Interviewer: The target is a VWFA domain-containing protein from Agaricomycetes.

Target sequence: MDLIRRITGTPKSSSHGDGLPDYNTEQALQVLRDYDIVFLVDDSGSMYGSRWAEAGRALAGVTRTAAQYDSNGVDIYFLNSPTHGLSMTSEADVMKLFQSIEPYGPTPTGDRLDRLMGMYLTYMEGARTQNMAPPKPINFIVITDGVATDDVTSVIVNAANRLERNNALLSQLGIQFFQIGNDSAATKSLKQLDNELTEKYKIRDIVDTTPYKKKPLTEKAIIKVLLGGINRRVDKQGGGAVLQK

Starting nanobody: EVQLVESGGGVVQPGGSLRLSCAASGFTFSDYYMYWYRQAAGIERELIASILTSGITSYVDSVKGRFTISRDNSENTMYLQMNSLRAEDTGLYYCAAAEPGKFFRRGGYTPDYWGQGTLVTVSS

This is the structural model for those sequences.
């Protein structure tokens, strides 16, 4: 009886499925404390219903996990709504935030990302000229169900150029796109962002994408993607891996 | 009293190696982000490497693959292993320490402490 349970134990999230090794949760959370994580959530009309509930549950889960190890919480912004949550630490408060918003309108991913990154990059540039330490490294996590209605490429290229002009550390800023829902045009658009920008525009690699994988968006999936993006940039720098070997 | 004291600088041939140390005292070393900066004559001081509290390292492109930053929290010491040194690596090397802060809430980051520097000369 006990042997059968050992053999049939908890299903593995398998590193083979997503290319990432499994991680120790405590070690992973310690690594994530060193980064500022900013969620930018698609609240366009197509997000209404089950996609919105799915996003709310996933981010509430990430918030609960982060609160165990970081009293500063997570930051949550939306594409259309001016409402936001700064330093959120309560799962219930994240759910209330999502309930206060009814998804509506277009998908202005470029404009909103440009504003948030612009604030960060302006501070980084000022710190450099004043001989101050750079700001904490930052990852922007864009959760979207569709193709942007504006120009995201130009925003990313401009940010990459600002990082290069300022000799920024290679891990200073990252952007992760995470697809919710199964829209094939969105899947294709995200893969093009990940695969084509660096070579086509001759810029540093700051974008990672997670297209639809026939699974719901979960807290665990978000954490794996964040750690994977950090590990890729560290590996390119010749540093030690941040995930279990 | 807080101190950051660099050591290990010297004169080295192109292609050679040096190991710099930064001994820290007067603060909780394991809670601080640690940095190496360098300054060549007539040029502003530049950040070249960081090591965060989790042990995550990052580099500027010009030193990637040649330099390795590390820390030993039990000895309150940070290191910079410099390999494949080039003439353009000549300069004064500083360590720095800063307490972490969240950007969108705390306005980012201020440096707290600096060392006096150690000179590295790569003679061509």
């Amino acid at each position: 009886m006990d042997l059968i349970r050992r053999i049939t134990g908890t299903p593995k999230s398998s590193s083979h499925g997503d290319g990432l090794p499994d991680y120790n949760t405590e070690q992973a959370l310690q690594v994530l404390r060193d980064y500022d994580i900013v969620f930018l959530v698609d609240d366009s009309g197509s997000m209404y219903g089950s996609r919105w509930a799915e996003a709310g549950r996933a981010l509430a889960g990430v918030t609960r996990t982060a609160a165990q190890y970081d009293s500063n919480g997570v930051d949550i912004y939306f594409l259309n709504s001016p409402t936001h949550g700064l330093s959120m630490t309560s799962e219930a408060d994240v759910m209330k935030l999502f309930q206060s918003i009814e998804p509506y309108g277009p998908t202005p991913t470029g404009d909103r990302l440009d504003r948030l990154m612009g604030m960060y990059l302006t501070y980084m540039e000022g710190a450099r000229t004043q001989n101050m330490a750079p700001p904490k490294p930052i990852n922007f996590i864009v959760i979207t169900d569709g193709v942007a209605t504006d120009d995201v490429t130009s925003v990313i290229v401009n940010a990459a150029n600002r990082l290069e002009r300022n000799n920024a550390l290679l891990s200073q800023l990252g952007i992760q796109f995470f697809q919710i829902g199964n829209d094939s045009a969105a899947t294709k658009s995200l893969k093009q962002l990940d695969n084509e920008l660096t070579e086509k525009y001759k810029i540093r690699d700051i974008v990672d994408t997670t297209p639809y994988k026939k699974k719901p968006l979960t807290e665990k999936a978000i954490i794996k993607v964040l750690l994977g993006g950090i590990n890729r940039r560290v590996d390119k720098q010749g540093g030690g891996a941040v995930l279990q070997k | 009293e807080v101190q950051l004291v660099e050591s290990g600088g010297g004169v080295v041939q192109p292609g050679g190696s040096l190991r710099l140390s930064c001994a820290a005292s007067g603060f909780t070393f394991s809670d601080y982000y640690m940095y190496w900066y360098r300054q060549a004559a007539g040029i502003e001081r530049e950040l070249i490497a960081s090591i965060l509290t989790s042990g995550i390292t990052s580099y500027v492109d010009s030193v990637k693959g040649r330099f390795t930053i590390s820390r030993d929290n039990s000895e309150n010491t940070m290191y910079l292993q410099m390999n494949s040194l080039r003439a353009e690596d000549t300069g004064l090397y500083y360590c720095a320490a800063a307490e972490p802060g969240k950007f969108f809430r705390r306005g980012g980051y201020t440096p707290d402490y600096w060392g006096q520097g150690t000179l590295v000369t790569v003679s061509s």

All structures and binding outcomes here are computed, and none has been tested by experiment.

The first step is Leu52Asn + Arg105His, numbering sequentially along each chain. The binder's Leu52, in CDR2, rests against target Asp34, and its Arg105, in CDR3, against target Ser87. Is this a gain or a loss for binding?

Designer: A large predicted loss. The variant has no reliable modeled pose, so there are no new contacts to interpret, and either change could be responsible. The starting design remains the running best.

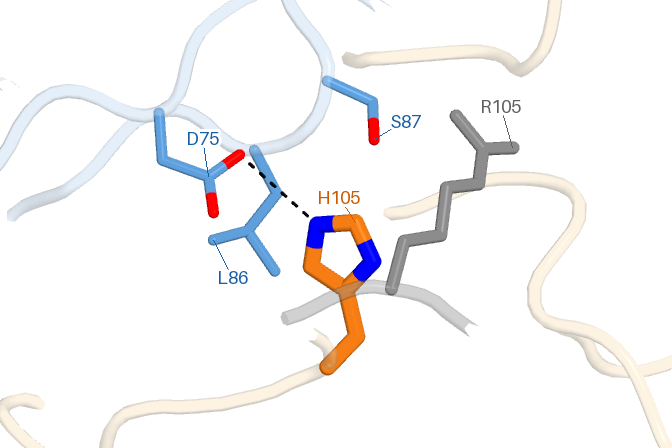
Arg105His near target Asp75, Leu86 and Ser87, with the old side chain gray, the new one orange and target residues blue. Only one of the repeated predictions is pictured each time, with dashes for its possible hydrogen bonds; a bond that most other predictions lack is treated as absent in the text.

Interviewer: Next is Tyr35Gly + Phe103Leu. Binder Tyr35, in CDR1, touches target Ala133 and Pro134. Phe103, in CDR3, lies against target Met119, Tyr120 and Tyr123, and its backbone hydrogen-bonds to Asp36. Better, worse or a tie?

Designer: Far worse in the prediction, with no dependable placement on the target. Removing aromatic rings from largely nonpolar patches may cost too much packing, though I can't separate the changes.

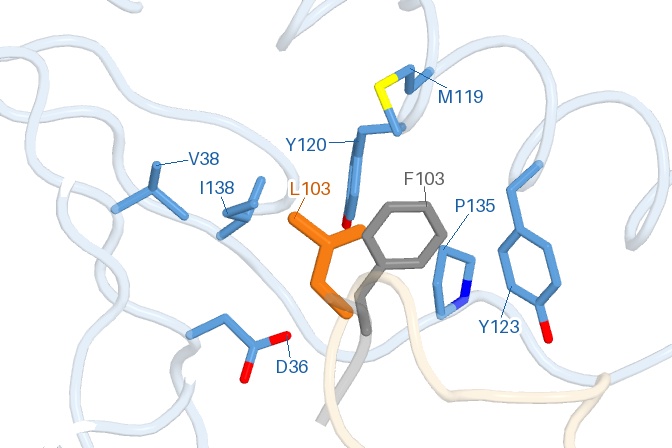
Phe103Leu with target Asp36, Met119, Tyr120 and Tyr123.

Interviewer: Binder Thr57, in CDR2, only grazes target Val234, Gln237 and Gly239. Does Thr57Ala raise, lower or preserve binding?

Designer: It is predicted to preserve it, and the change isn't kept. Alanine brushes target Val234 and Asp235, while binder Tyr59 trades packing against target Gln237 for Asp235. The threonine side chain probably contributes little.

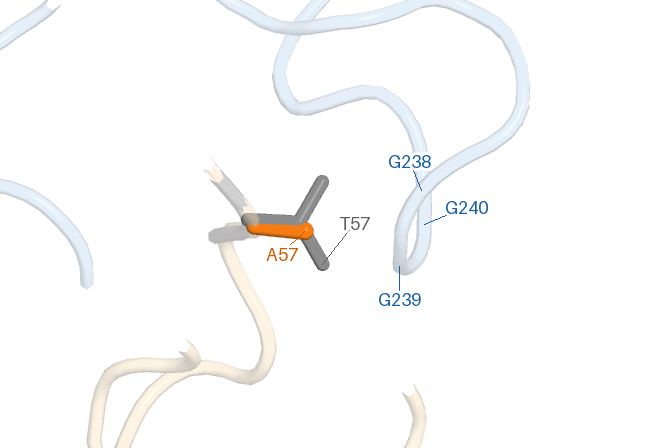
Thr57Ala beside target Gly238, Gly239 and Gly240.

Interviewer: Binder Ser54, in CDR2, touches target Val31 and hydrogen-bonds to Asp34 through both side chain and backbone. Would you call Ser54Arg a gain or a loss?

Designer: Seemingly neither; the prediction is a wash, so serine stays. Arginine keeps the backbone bond to target Asp34 and hydrogen-bonds to Gln30 as the pose shifts. That may offset the serine's lost contacts.

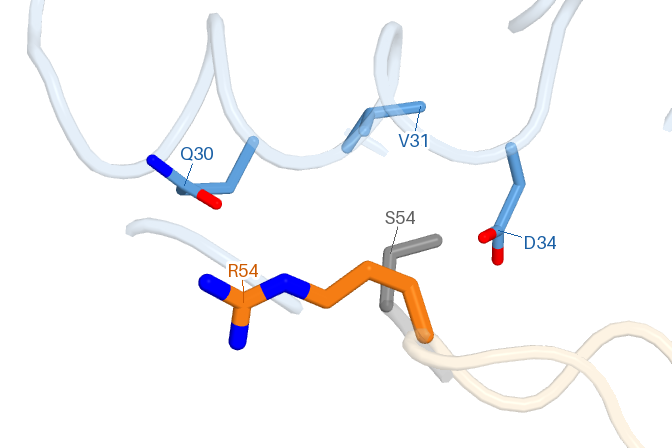
Ser54Arg with target Gln30, Val31 and Asp34.

Interviewer: Binder Phe104, in CDR3, nestles among target Val38, Leu116, Met119, Ile138 and Phe140. How would you tag Phe104Val: better, worse or tie?

Designer: Worse, as modeled. Valine makes no lasting contact with the target, although neighboring Phe103 picks up target Ile138. Valine is hydrophobic too, but probably too short to reach into that pocket.

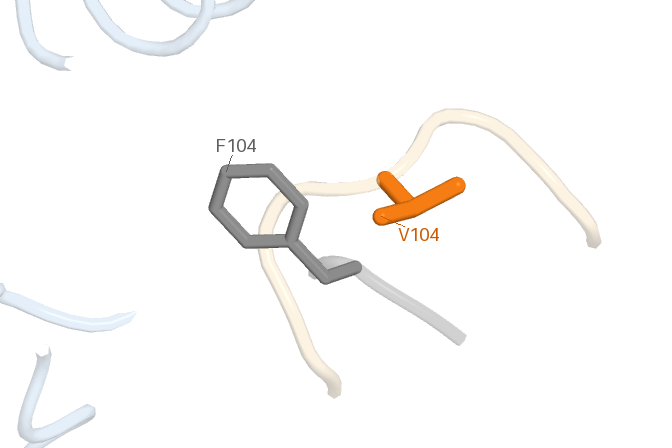
Phe104Val, with the old binder laid onto the new pose and no target residue close enough to draw.

Interviewer: Back to binder Ser54, with its hydrogen bonds to target Asp34 and contact with Val31. Does Ser54Asn raise, lower or preserve binding?

Designer: It lowers predicted binding sharply, leaving no trustworthy pose. Asparagine may fit the hydrogen-bond geometry at target Asp34 poorly. Size alone can't be the reason, since the longer arginine is tolerated, and the contacts don't settle the matter.

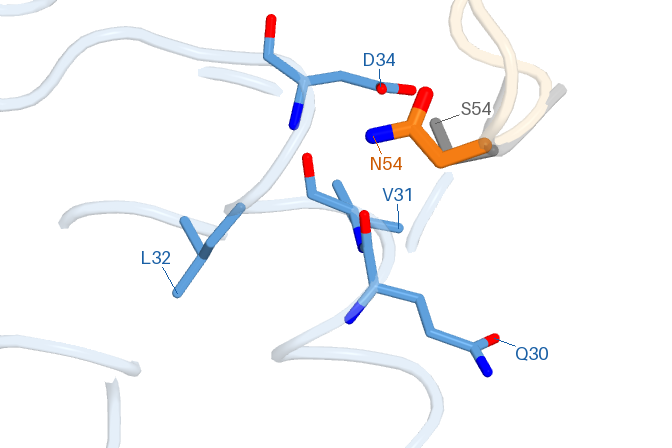
Ser54Asn laid onto the earlier design's pose, near target Gln30, Val31, Leu32 and Asp34.

Interviewer: Now Thr53Tyr + Phe103Ile. Binder Thr53, in CDR2, hydrogen-bonds to target Asp34 through side chain and backbone, while Phe103 meets the target helix bearing Met119, Tyr120 and Tyr123. Gain or loss?

Designer: A large computed loss, with no convincing pose. Tyrosine may be too bulky to replace threonine's short-reaching hydroxyl, but the isoleucine could also contribute. The starting design is still the running best.

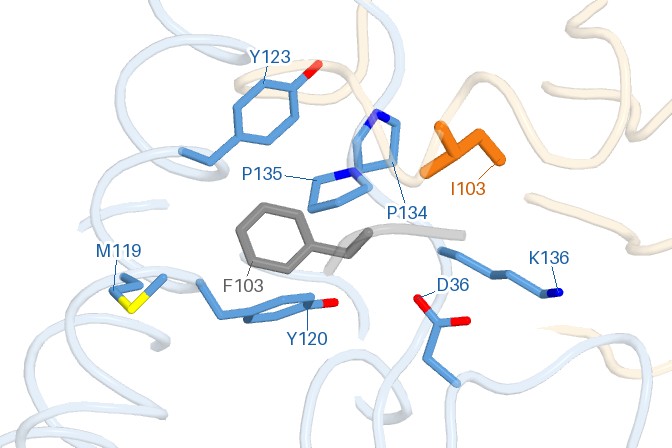
Phe103Ile laid onto the earlier design's pose, near target Asp36, Met119, Tyr120 and Tyr123.

Interviewer: Binder Ser58, in CDR2, touches target Leu169 and hydrogen-bonds to Ser171 and Gln237. Is Ser58Glu better, worse or a tie?

Designer: Better by prediction, and it becomes the running best. Glutamate keeps the Leu169 contact and the bonds to Ser171, and lies along target Val234 and Gln237. Binder Tyr59 switches its backbone hydrogen bond from target Leu170 to Gln237 and meets Gly238 and Gly239. The longer side chain plausibly covers more surface while still accepting hydrogen bonds.

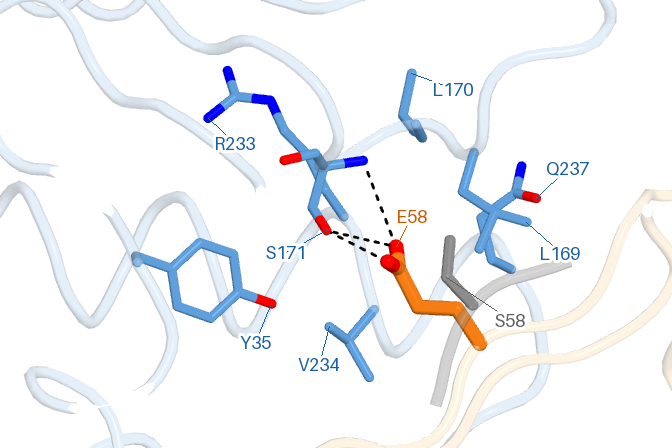
Ser58Glu among target Leu169, Ser171, Val234 and Gln237.

Interviewer: On that background comes Thr57Ala + Tyr109Phe. Binder Thr57 skims target Val234 and Gly239, and Tyr109, in CDR3, hardly reaches target Tyr123. Does the pair raise, lower or preserve binding?

Designer: It raises predicted binding, and both changes carry forward. Ala57 stays marginal and Tyr59 loses its backbone bond to target Gln237, but Phe109 settles against target Tyr123. Shedding the hydroxyl may let the ring sit closer. The earlier tie for Thr57Ala points toward Phe109, though that was on a different background.

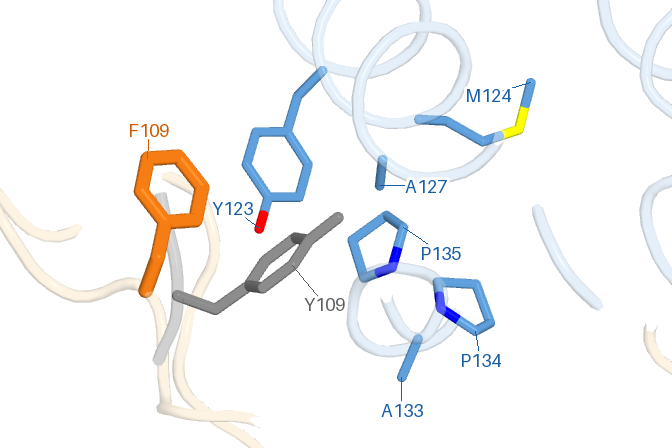
Tyr109Phe with target Tyr123, Met124, Ala127 and Ala133.

Interviewer: Next, Tyr35Ile + Leu52Val. Binder Tyr35 covers target Ala133 and Pro134, and Leu52 now touches target Asp34 and the target's own Tyr35. A gain or a loss, in your view?

Designer: A large loss is predicted, and the pair is dropped. No credible pose emerges. These shorter, beta-branched side chains may fit their patches poorly, but I can't tell which matters more.

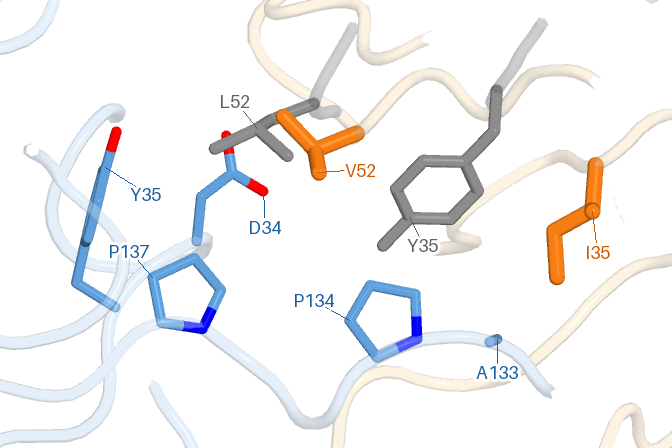
Tyr35Ile + Leu52Val with target Asp34, Tyr35, Ala133 and Pro134.

Interviewer: Take Phe104Tyr + Asp112Leu, both in CDR3. Phe104 occupies the hydrophobic pocket around target Val38 and Ile138. Asp112 touches target Met132 and Ala133, hydrogen-bonding to the latter's backbone. Better, worse or tie?

Designer: Better, as computed, making this the running best. Tyr104 gives up the pocket contacts, hydrogen-bonds to target Asp75 and Ser87, and leans on Leu86. Leu112 still touches target Met132 and Ala133 without the hydrogen bond, and Phe109 gains target Gly126 and Ala127. The new hydroxyl seems suited to its polar partners, but neither change is tried alone.

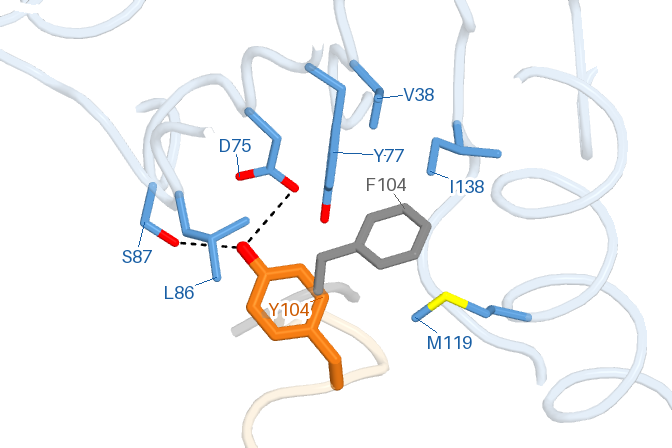
Phe104Tyr with target Val38, Asp75, Leu86, Ser87 and Ile138.

Interviewer: Then Gly108Asn + Leu112Asn. In CDR3, Gly108 just brushes target Tyr123, and Leu112 sits against target Met132 and Ala133. Is binding raised, lowered or preserved?

Designer: Preserved, in the prediction, so the running best stands. Each asparagine keeps its predecessor's contacts. Target Ala133 loses binder Thr110 but gains binder Tyr35. This suggests that position 112 needn't be hydrophobic.

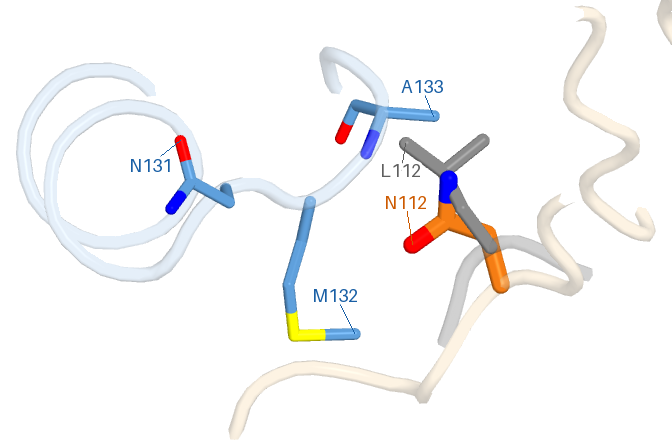
Leu112Asn beside target Asn131, Met132 and Ala133.

Interviewer: What about Phe103Val + Pro111Phe? In CDR3, Phe103 rests on target Met119, Tyr120 and Tyr123, while Pro111 scarcely meets target Met132 and Ala133. Gain or loss?

Designer: Seemingly a wash for modeled binding, and neither is kept. Val103 touches target Tyr120, Tyr123 and Pro135, and Phe111 reaches Met132. Binder Gly101 gains a backbone bond to target Lys136, while Tyr104 loses target Asp75 and Leu86. These may cancel out. A ring at 103 is apparently dispensable here, so the earlier paired losses can't simply be blamed on its removal.

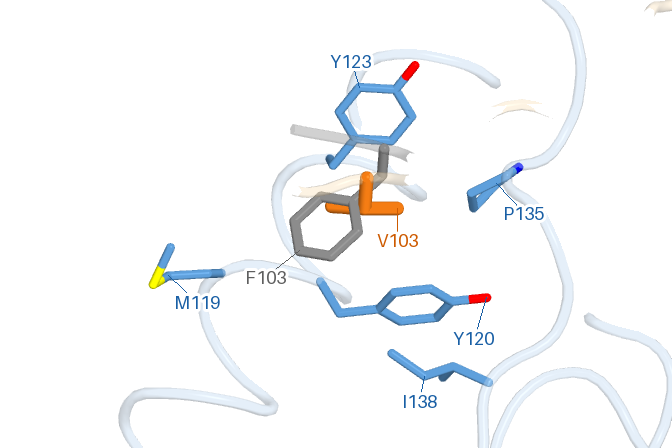
Phe103Val with target Met119, Tyr120, Tyr123 and Pro135.

Interviewer: Consider Tyr35Trp + Leu52Ala. Binder Tyr35 contacts target Pro134, and Leu52 contacts target Asp34 and Tyr35. Which tag fits: better, worse or tie?

Designer: A predicted tie, leaving the running best unchanged. Trp35 keeps target Pro134, and Ala52 keeps Asp34. The pose shifts, with binder Asp31 forming a salt bridge to target Arg33 while Thr53, Tyr59 and Arg105 lose hydrogen bonds. Retaining a ring at 35 might explain why this pair fares better than Tyr35Ile + Leu52Val, though position 52 differs too.

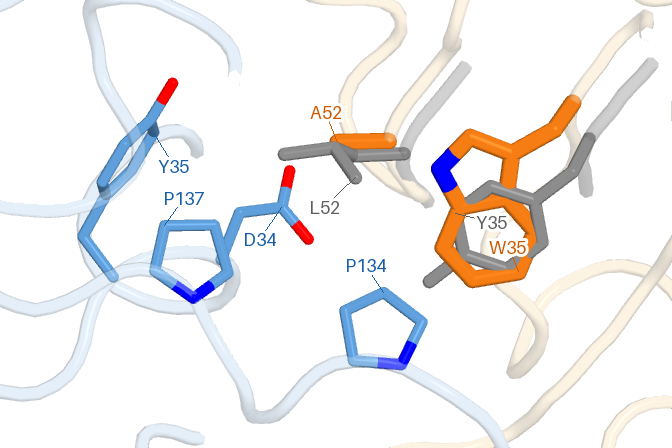
Tyr35Trp + Leu52Ala with target Asp34, Tyr35, Pro134 and Pro137.

Interviewer: Now Ile56Leu + Gly101Val. Ile56, in CDR2, lies against target Val31, Tyr35 and Val234, and Gly101, in CDR3, grazes target Asn72 and Lys136. Does this raise, lower or preserve binding?

Designer: It is expected to preserve it, and isn't carried forward. Leu56 keeps target Tyr35 and Val234 and trades Val31 for Val242, while Val101 stays peripheral. One hydrophobic contact probably substitutes for another.

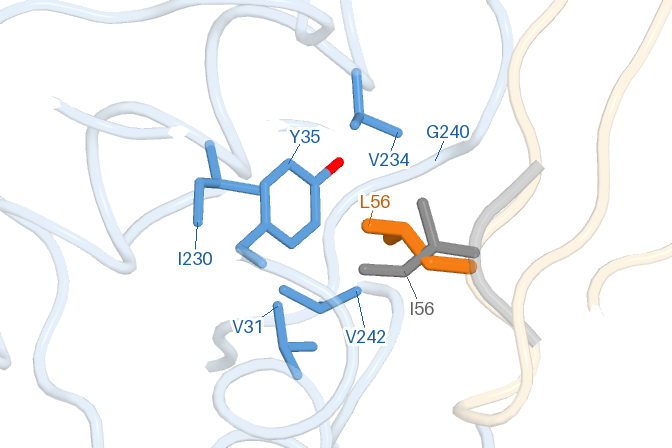
Ile56Leu among target Val31, Tyr35, Val234 and Val242.

Interviewer: Which design is best overall?

Designer: The one carrying Thr57Ala + Ser58Glu + Phe104Tyr + Tyr109Phe + Asp112Leu. Its predicted binding is far better than the starting design's, and its interface is modeled with confidence.

Final sequence: EVQLVESGGGVVQPGGSLRLSCAASGFTFSDYYMYWYRQAAGIERELIASILTSGIAEYVDSVKGRFTISRDNSENTMYLQMNSLRAEDTGLYYCAAAEPGKFYRRGGFTPLYWGQGTLVTVSS

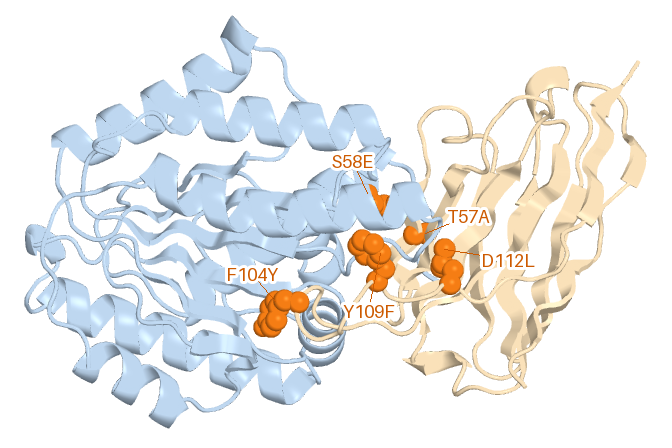
The whole final complex, with the target pale blue, the binder pale orange and side chains that differ from the start as orange spheres.

Interviewer: What does this target want from a binder?

Designer: The predictions favor hydroxyl-bearing side chains around target Asp34, supplied by binder Tyr33, Thr53 and Ser54, with a hydrophobic residue nearby at 56. At 58 they favor glutamate, which hydrogen-bonds to target Ser171 while reaching Val234 and Gln237.

In CDR3, the favored design has Lys102 forming salt bridges with target Asp36 and Asp75, although that lysine is never varied. Nonpolar side chains at 103 and 109 cover the helix around target Tyr123. Position 104 seems to need an aromatic ring's reach, whether phenylalanine in the hydrophobic pocket or tyrosine bonding to target Asp75 and Ser87. Binder positions 57, 101, 108, 111 and 112 appear more permissive.

The predictions argue against asparagine at 54 and valine at 104. With less certainty, because those changes come in pairs, they also disfavor a bulky residue at 53, removing the ring at binder position 35, and combining Leu52Asn with Arg105His.